Interviewer: The target is FliS, the flagellar secretion chaperone from Lautropia, though the chain shown may be only one domain of it. The binder is a nanobody, and both chains are numbered straight through from their first residue.
Target sequence: MFARMHRPSAAAYHAVEIESAVHHTDPHRLVEMLFDGAVTAVMKAGMALKQGNFAAKGESTSKAIRIIDEGLKASLDPSVGSISTNLGMLYDYMTQTLLQANLHNELEKYEEVERLLKDLRDAWQAIRPQVVKSPLYA
Starting nanobody: QVQLVETGGGLVQPGGSLRLSCTASGFTSNFALRTWYRQAPGKQRELVAVIFSNIDYSNYTDSVRGRFTISRDNTKNMVYLQMNSLKPEDTAVYYCNVKGSKSWGQGTQVTVSS
What is this protein, and where does the nanobody sit?

Designer: FliS is a chaperone that holds flagellin subunits before their export. The modelled site is mostly helical. Its greasy centre is L30, M33, L34 and I67, ringed by charged residues: D26, R29, K63, R66 and E70. Further along lie G71, A74 and S75. Everything said here about binding, structures and outcomes alike, comes from computation, not measurement.

Interviewer: What does the starting nanobody put there?

Designer: Its CDR2 does much of the work. V50, F52, I55, Y57 and N59 meet the greasy centre, while N54 hydrogen-bonds to the target's E70 and D56 uses its backbone to reach the target's K63. From CDR1, A32 and L33 touch the target's E70 and L30. In CDR3, K99 pairs with the target's D26. Framework residues Y37 and L47 cover the target's P27, R29, L30 and M33.

Interviewer: Start with Y57D. Y57, in CDR2, hydrogen-bonds to the backbone of the target's M33 and lies against G37 and I67. Would the swap be considered affinity-maturing?

Designer: No, it is predicted to erode affinity severely, so the starting design stays the current lead. The model finds no reliable placement for D57. A likely reason is that a small, charged side chain cannot replace the tyrosine's broad aromatic surface.

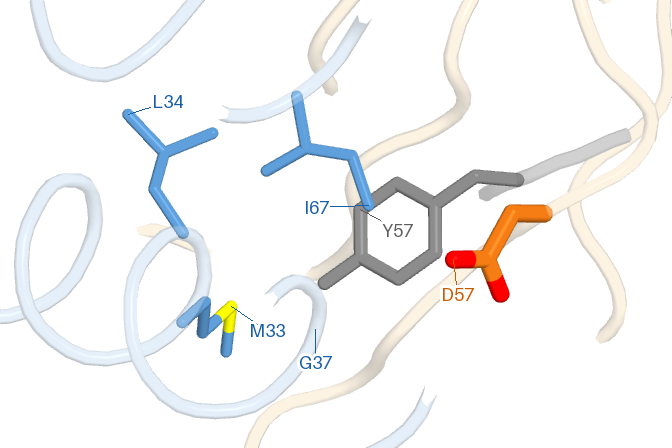
Y57D in close-up, with the old side chain gray, the new one orange and the target's M33, L34, G37 and I67 blue. Here and below, any dashes link polar atoms that lie close in one sampled model; the text goes by what most predictions agree on, which may be fewer bonds.

Interviewer: Next, L33Y together with D56G. L33 touches the target's L30, and D56 makes that backbone hydrogen bond to K63. Does this variant outperform the current lead?

Designer: It doesn't; it is predicted to bind less well, and the lead is unchanged. Neither new residue is placed reliably. With two swaps made at once, the loss can't be assigned to either.

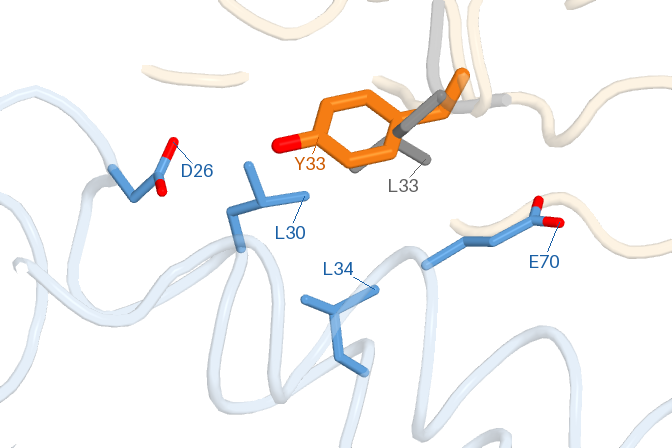
L33Y in close-up, with the target's D26, L30, L34 and E70.

Interviewer: Now L33F alone, at the same CDR1 position facing the target's L30. Is it an improvement in binding?

Designer: Neither better nor worse, by the prediction, so the lead stays. F33 still covers the target's L30, probably because one greasy side chain stands in for another. Elsewhere, N54 loses its hydrogen bond to the target's E70 and K99 loses touch with S75.

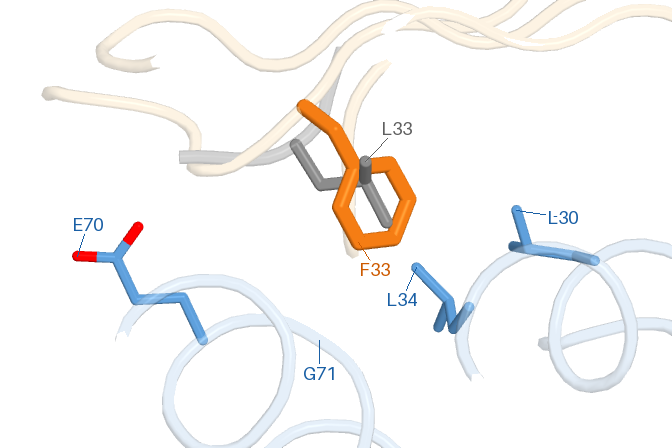
L33F in close-up, with the target's L30, L34, E70 and G71.

Interviewer: Then I55V plus K99L. I55 lies against the target's K63, R66 and I67. K99 has a salt bridge to D26, a hydrogen bond to S75 and contact with A74. Is the pair favourable?

Designer: Favourable: predicted binding improves, and both swaps carry forward into a new lead. V55 keeps only the target's K63, while L99 gives up the polar links and rests on G71 and A74. Leucine plausibly suits that small, nonpolar patch, but the pair was never split, so neither swap earns the credit.

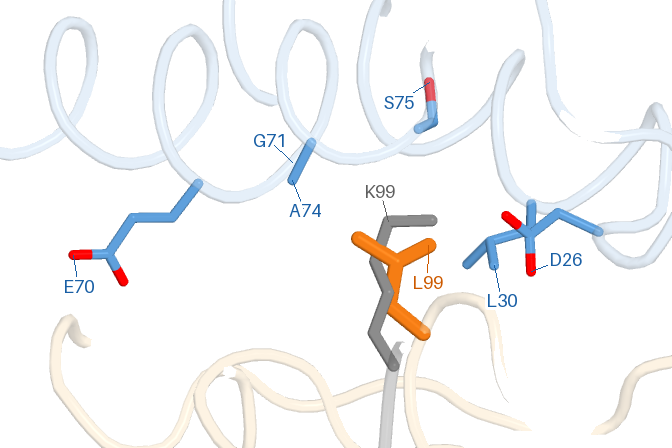
K99L in close-up, with the target's D26, L30, E70, G71, A74 and S75.

Interviewer: F31R with Y57D comes next. F31, in CDR1, has no steady contact, and Y57 still holds the target's M33, G37 and I67. True or false: binding changes very little?

Designer: False; it is predicted to deteriorate, and the lead stays. The whole pose shifts. R31 forms a salt bridge with the target's D69 and D57 forms one with R66, but A32 and L33 lose their contacts. The new charge pairs apparently don't repay what the shift costs, though the two swaps can't be separated here.

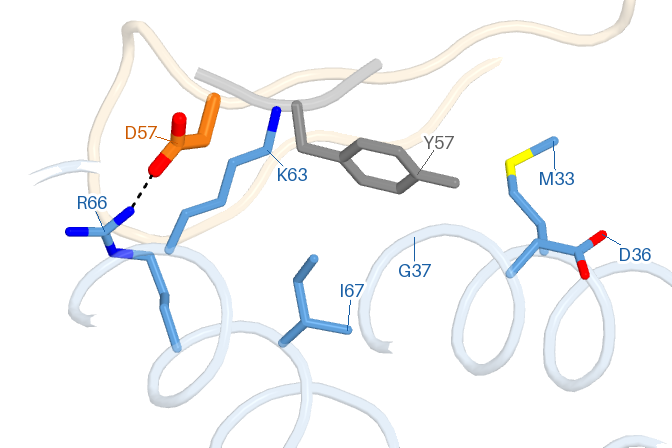
Y57D in the double variant, with the target's M33, D36, G37, K63, R66 and I67.

Interviewer: L99H, in CDR3, replaces the leucine resting on the target's G71 and A74. Does it affect how the binder binds?

Designer: It seems to: predicted binding improves, and H99 joins the lead. It hydrogen-bonds to the target's D26 and S75 while touching A74 and S75. Histidine probably helps by being polar enough for those partners, which leucine is not. L33 loses its contact with the target's L30 but keeps L34.

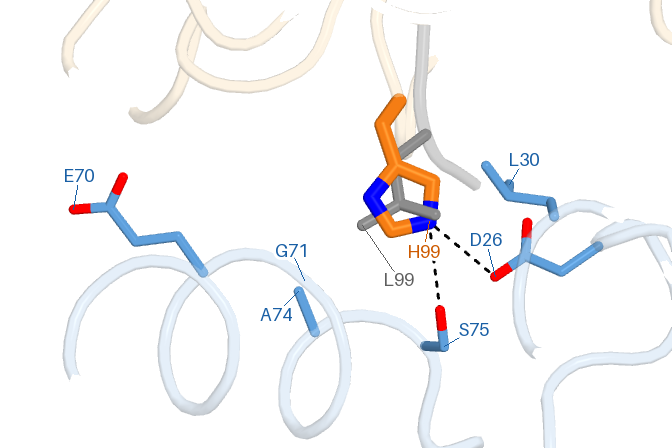
L99H in close-up, with the target's D26, L30, E70, G71, A74 and S75.

Interviewer: N59V is in CDR2, where N59 touches the target's M33. Does it mature affinity?

Designer: No, the predicted affinity erodes badly, and the lead stands. V59 has no dependable placement. Valine is greasy and should tolerate a methionine neighbour, so the listed contact doesn't explain so large a loss.

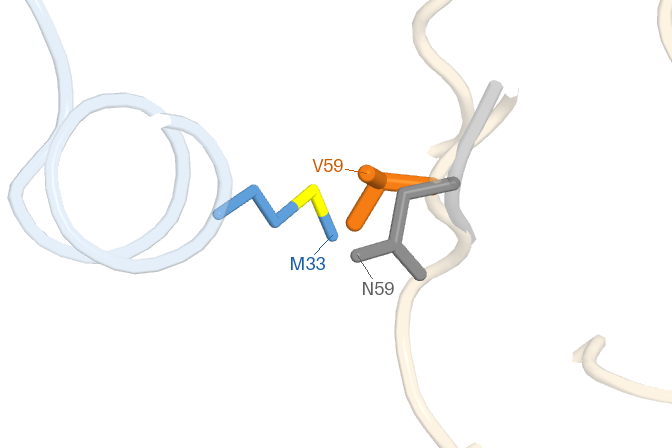
N59V laid onto the earlier design's pose, beside the target's M33.

Interviewer: F52W, also in CDR2. F52 lies against the target's L34, I67 and E70. Does the variant outperform the current lead?

Designer: Incorrect to say so; it is predicted to fall far behind, and F52 remains. The model can't settle W52 into place. Both residues are aromatic, so the extra bulk is the likelier problem.

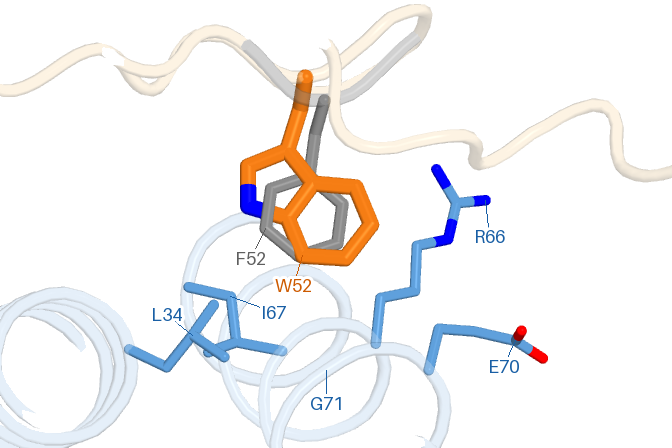
F52W in close-up, with the target's L34, R66, I67, E70 and G71.

Interviewer: A32K, in CDR1, where A32 touches the target's E70. An improvement?

Designer: No, and no regression either; predicted binding is about level, so A32 stays. K32 still touches the target's E70. Opposite charges could attract, but the model shows no salt bridge, which may be why nothing is gained.

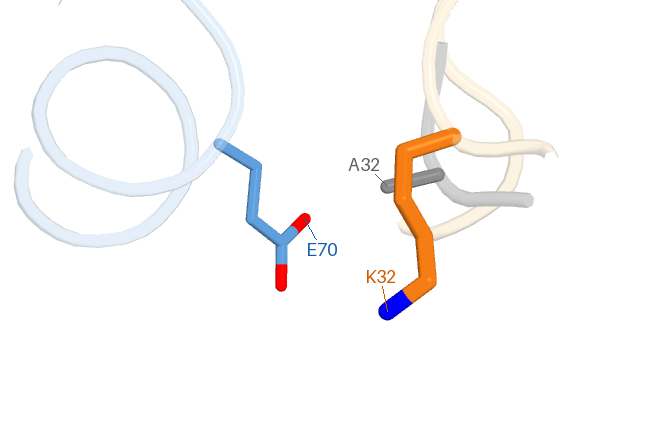
A32K in close-up, with the target's E70.

Interviewer: L33A returns to CDR1, where L33 now touches the target's L34. Is it favourable?

Designer: Unfavourable, and by a wide margin in the prediction; L33 stays. A33 has no steady contact. F31 picks up the target's R66 and E70, but A32 loses E70 and V50 loses M33. Alanine is probably too small to fill leucine's place.

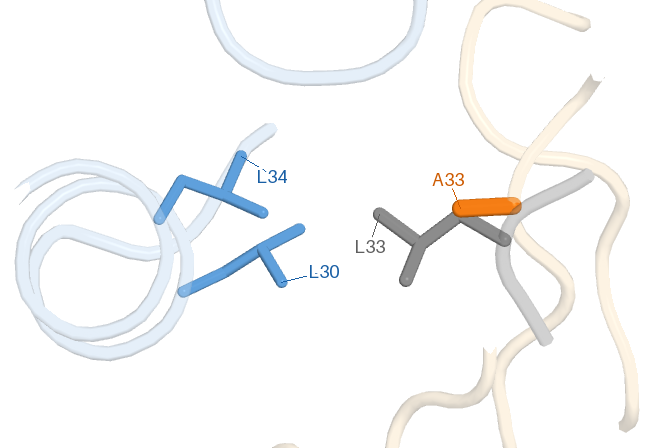
L33A in close-up, with the target's L30 and L34.

Interviewer: N54W and H99N together. N54 hydrogen-bonds to the target's E70, and H99 serves D26, A74 and S75. True or false: little changes?

Designer: False; binding is predicted to deteriorate sharply, and the lead keeps both residues. Neither W54 nor N99 is placed reliably. The contacts of both old residues are in doubt, and nothing isolates which swap does the harm.

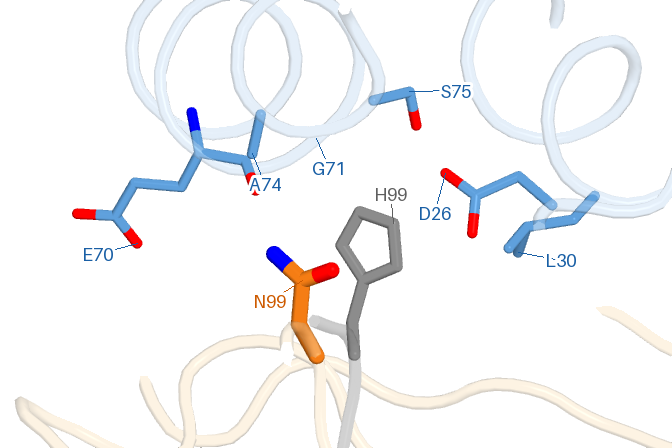
H99N laid onto the earlier design's pose, with the target's D26, L30, E70, G71, A74 and S75.

Interviewer: V55W, in CDR2. V55 now touches the target's K63 and R66. Does the swap affect binding?

Designer: It seems to: binding is predicted to weaken greatly, so V55 stays. W55 gets no trustworthy position. Tryptophan is much larger than valine, and probably too large for this spot.

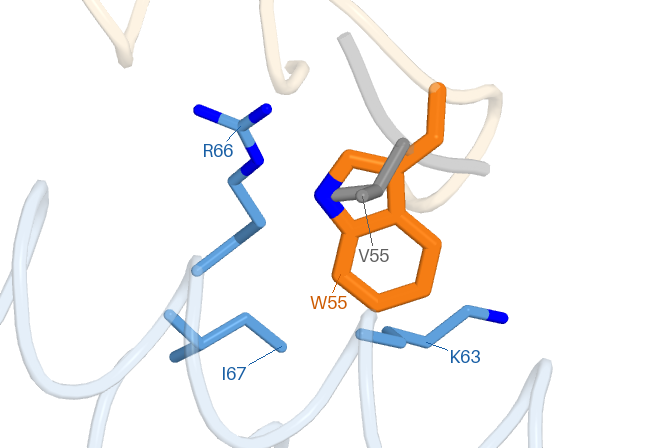
V55W laid onto the earlier design's pose, with the target's K63, R66 and I67.

Interviewer: N54S alone, then, at the residue that hydrogen-bonds to the target's E70. Affinity-maturing?

Designer: No, the predicted affinity stays flat, and N54 is kept. S54 retains the hydrogen bond to the target's E70 and also touches R66. A small polar side chain seems to be enough here.

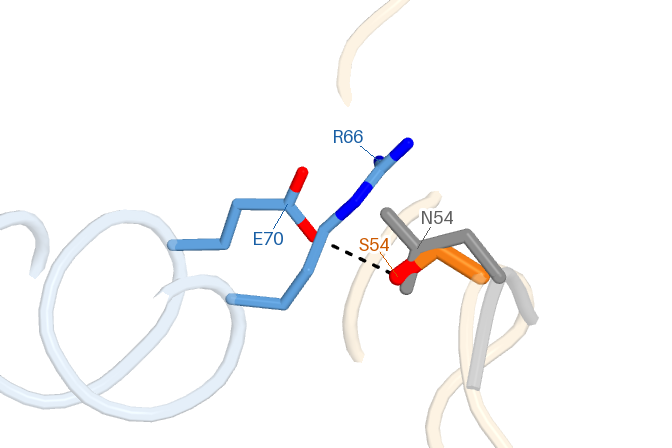
N54S in close-up, with the target's R66 and E70.

Interviewer: F31R by itself, in CDR1, where F31 has no steady contact. Does it outperform the current lead?

Designer: Correct, it is predicted to do better, and R31 joins the lead. Yet R31 makes no steady contact either, and A32 loses its touch on the target's E70. The contacts don't explain the gain.

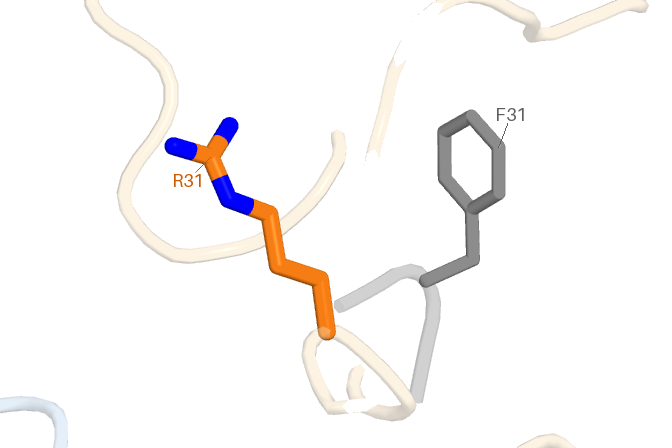
F31R in close-up, with no target residue near enough to be drawn.

Interviewer: G100K, in CDR3, beside H99. G100 touches nothing steadily. Is it an improvement?

Designer: No, a regression in the prediction, so G100 stays. K100 gains a hydrogen bond to the backbone of the target's A74 and lies against that residue, and L33 regains L30. But the binder's D62 loses its salt bridge with the target's R29, which may outweigh those gains.

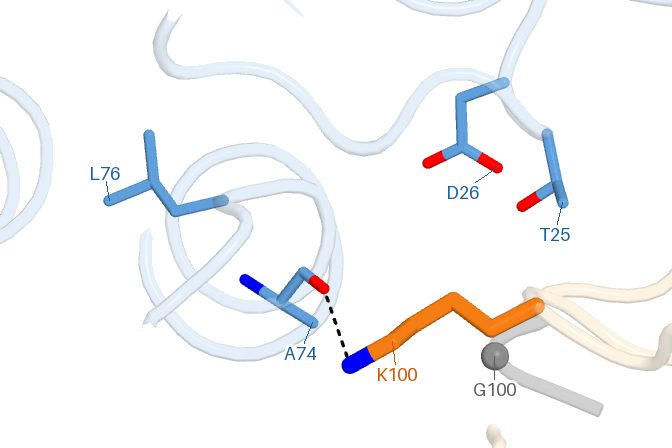
G100K in close-up, with the target's T25, D26, A74 and L76.

Interviewer: N54Y with Y57P, both in CDR2. N54 holds the target's E70; Y57 holds the M33 backbone, G37 and I67. Favourable?

Designer: Unfavourable, with a large predicted loss; the lead is unchanged. Neither replacement is placed reliably. Proline lacks tyrosine's aromatic ring and hydroxyl, a plausible part of the trouble, but N54Y came along with it.

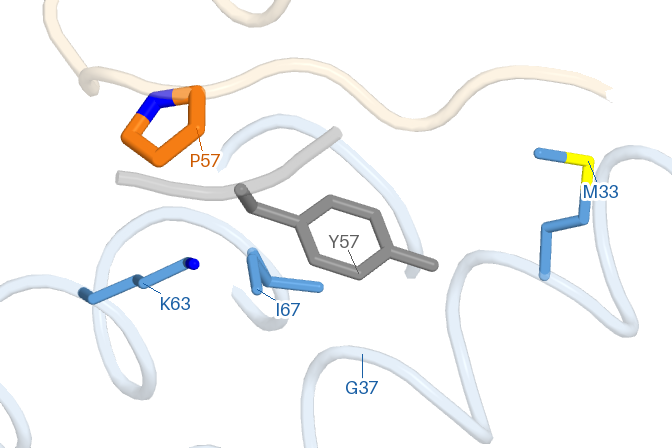
Y57P in close-up, with the target's M33, G37, K63 and I67.

Interviewer: A32N, in CDR1, where A32 now only grazes the target's E70. True or false: binding changes very little?

Designer: True, as predicted, so A32 stays. N32 gains a hydrogen bond to the target's E70 and fuller contact with it. Perhaps E70 gains little from another polar partner, since N54 already serves it.

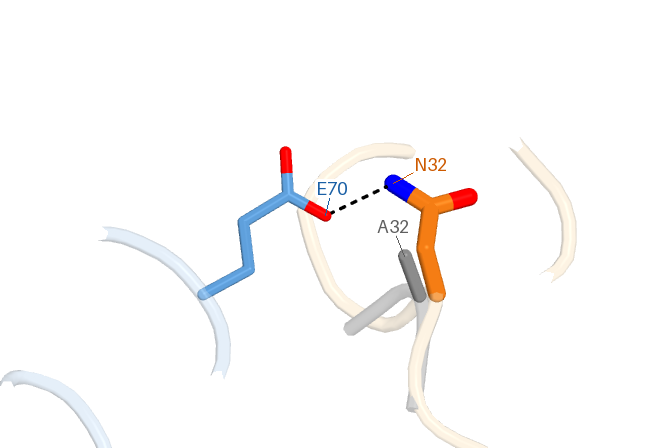
A32N in close-up, with the target's E70.

Interviewer: That was the last variant. Which design is best overall?

Designer: The lead with F31R, I55V and K99H, the last reached by way of leucine. It is predicted to bind far better than the starting nanobody.
Final nanobody: QVQLVETGGGLVQPGGSLRLSCTASGFTSNRALRTWYRQAPGKQRELVAVIFSNVDYSNYTDSVRGRFTISRDNTKNMVYLQMNSLKPEDTAVYYCNVHGSKSWGQGTQVTVSS

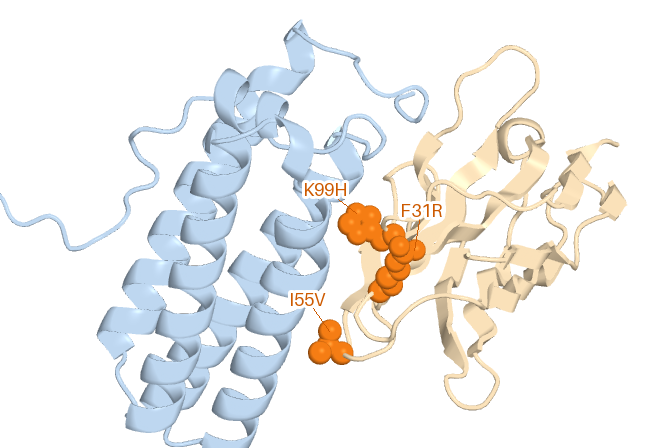
The whole final complex, with the target pale blue, the binder pale orange and the side chains that differ from the start as orange spheres.

Interviewer: So what does this target want from a binder?

Designer: The predictions favor a snug, greasy CDR2 over the target's M33, L34 and I67. Keep F52, since tryptophan fares far worse, and keep Y57, since every variant that replaces it loses. At 55, valine sits in the best design and tryptophan fails. N59 also looks important, for reasons the contacts don't show.

In CDR1, position 33 wants a sizeable greasy side chain: leucine and phenylalanine are level, and alanine is far worse. Position 32 is tolerant. Arginine at 31 helps alone, without a visible cause.

Around the rim, the target's E70 is served equally well by asparagine or serine at 54; the larger aromatics there failed only alongside other swaps, so the doubt remains. Histidine at 99 suits the target's D26 and S75 better than leucine does, and G100 is best left without a lysine. Above all, avoid adding bulk to CDR2, and don't count a new contact as a gain if it disturbs the old ones.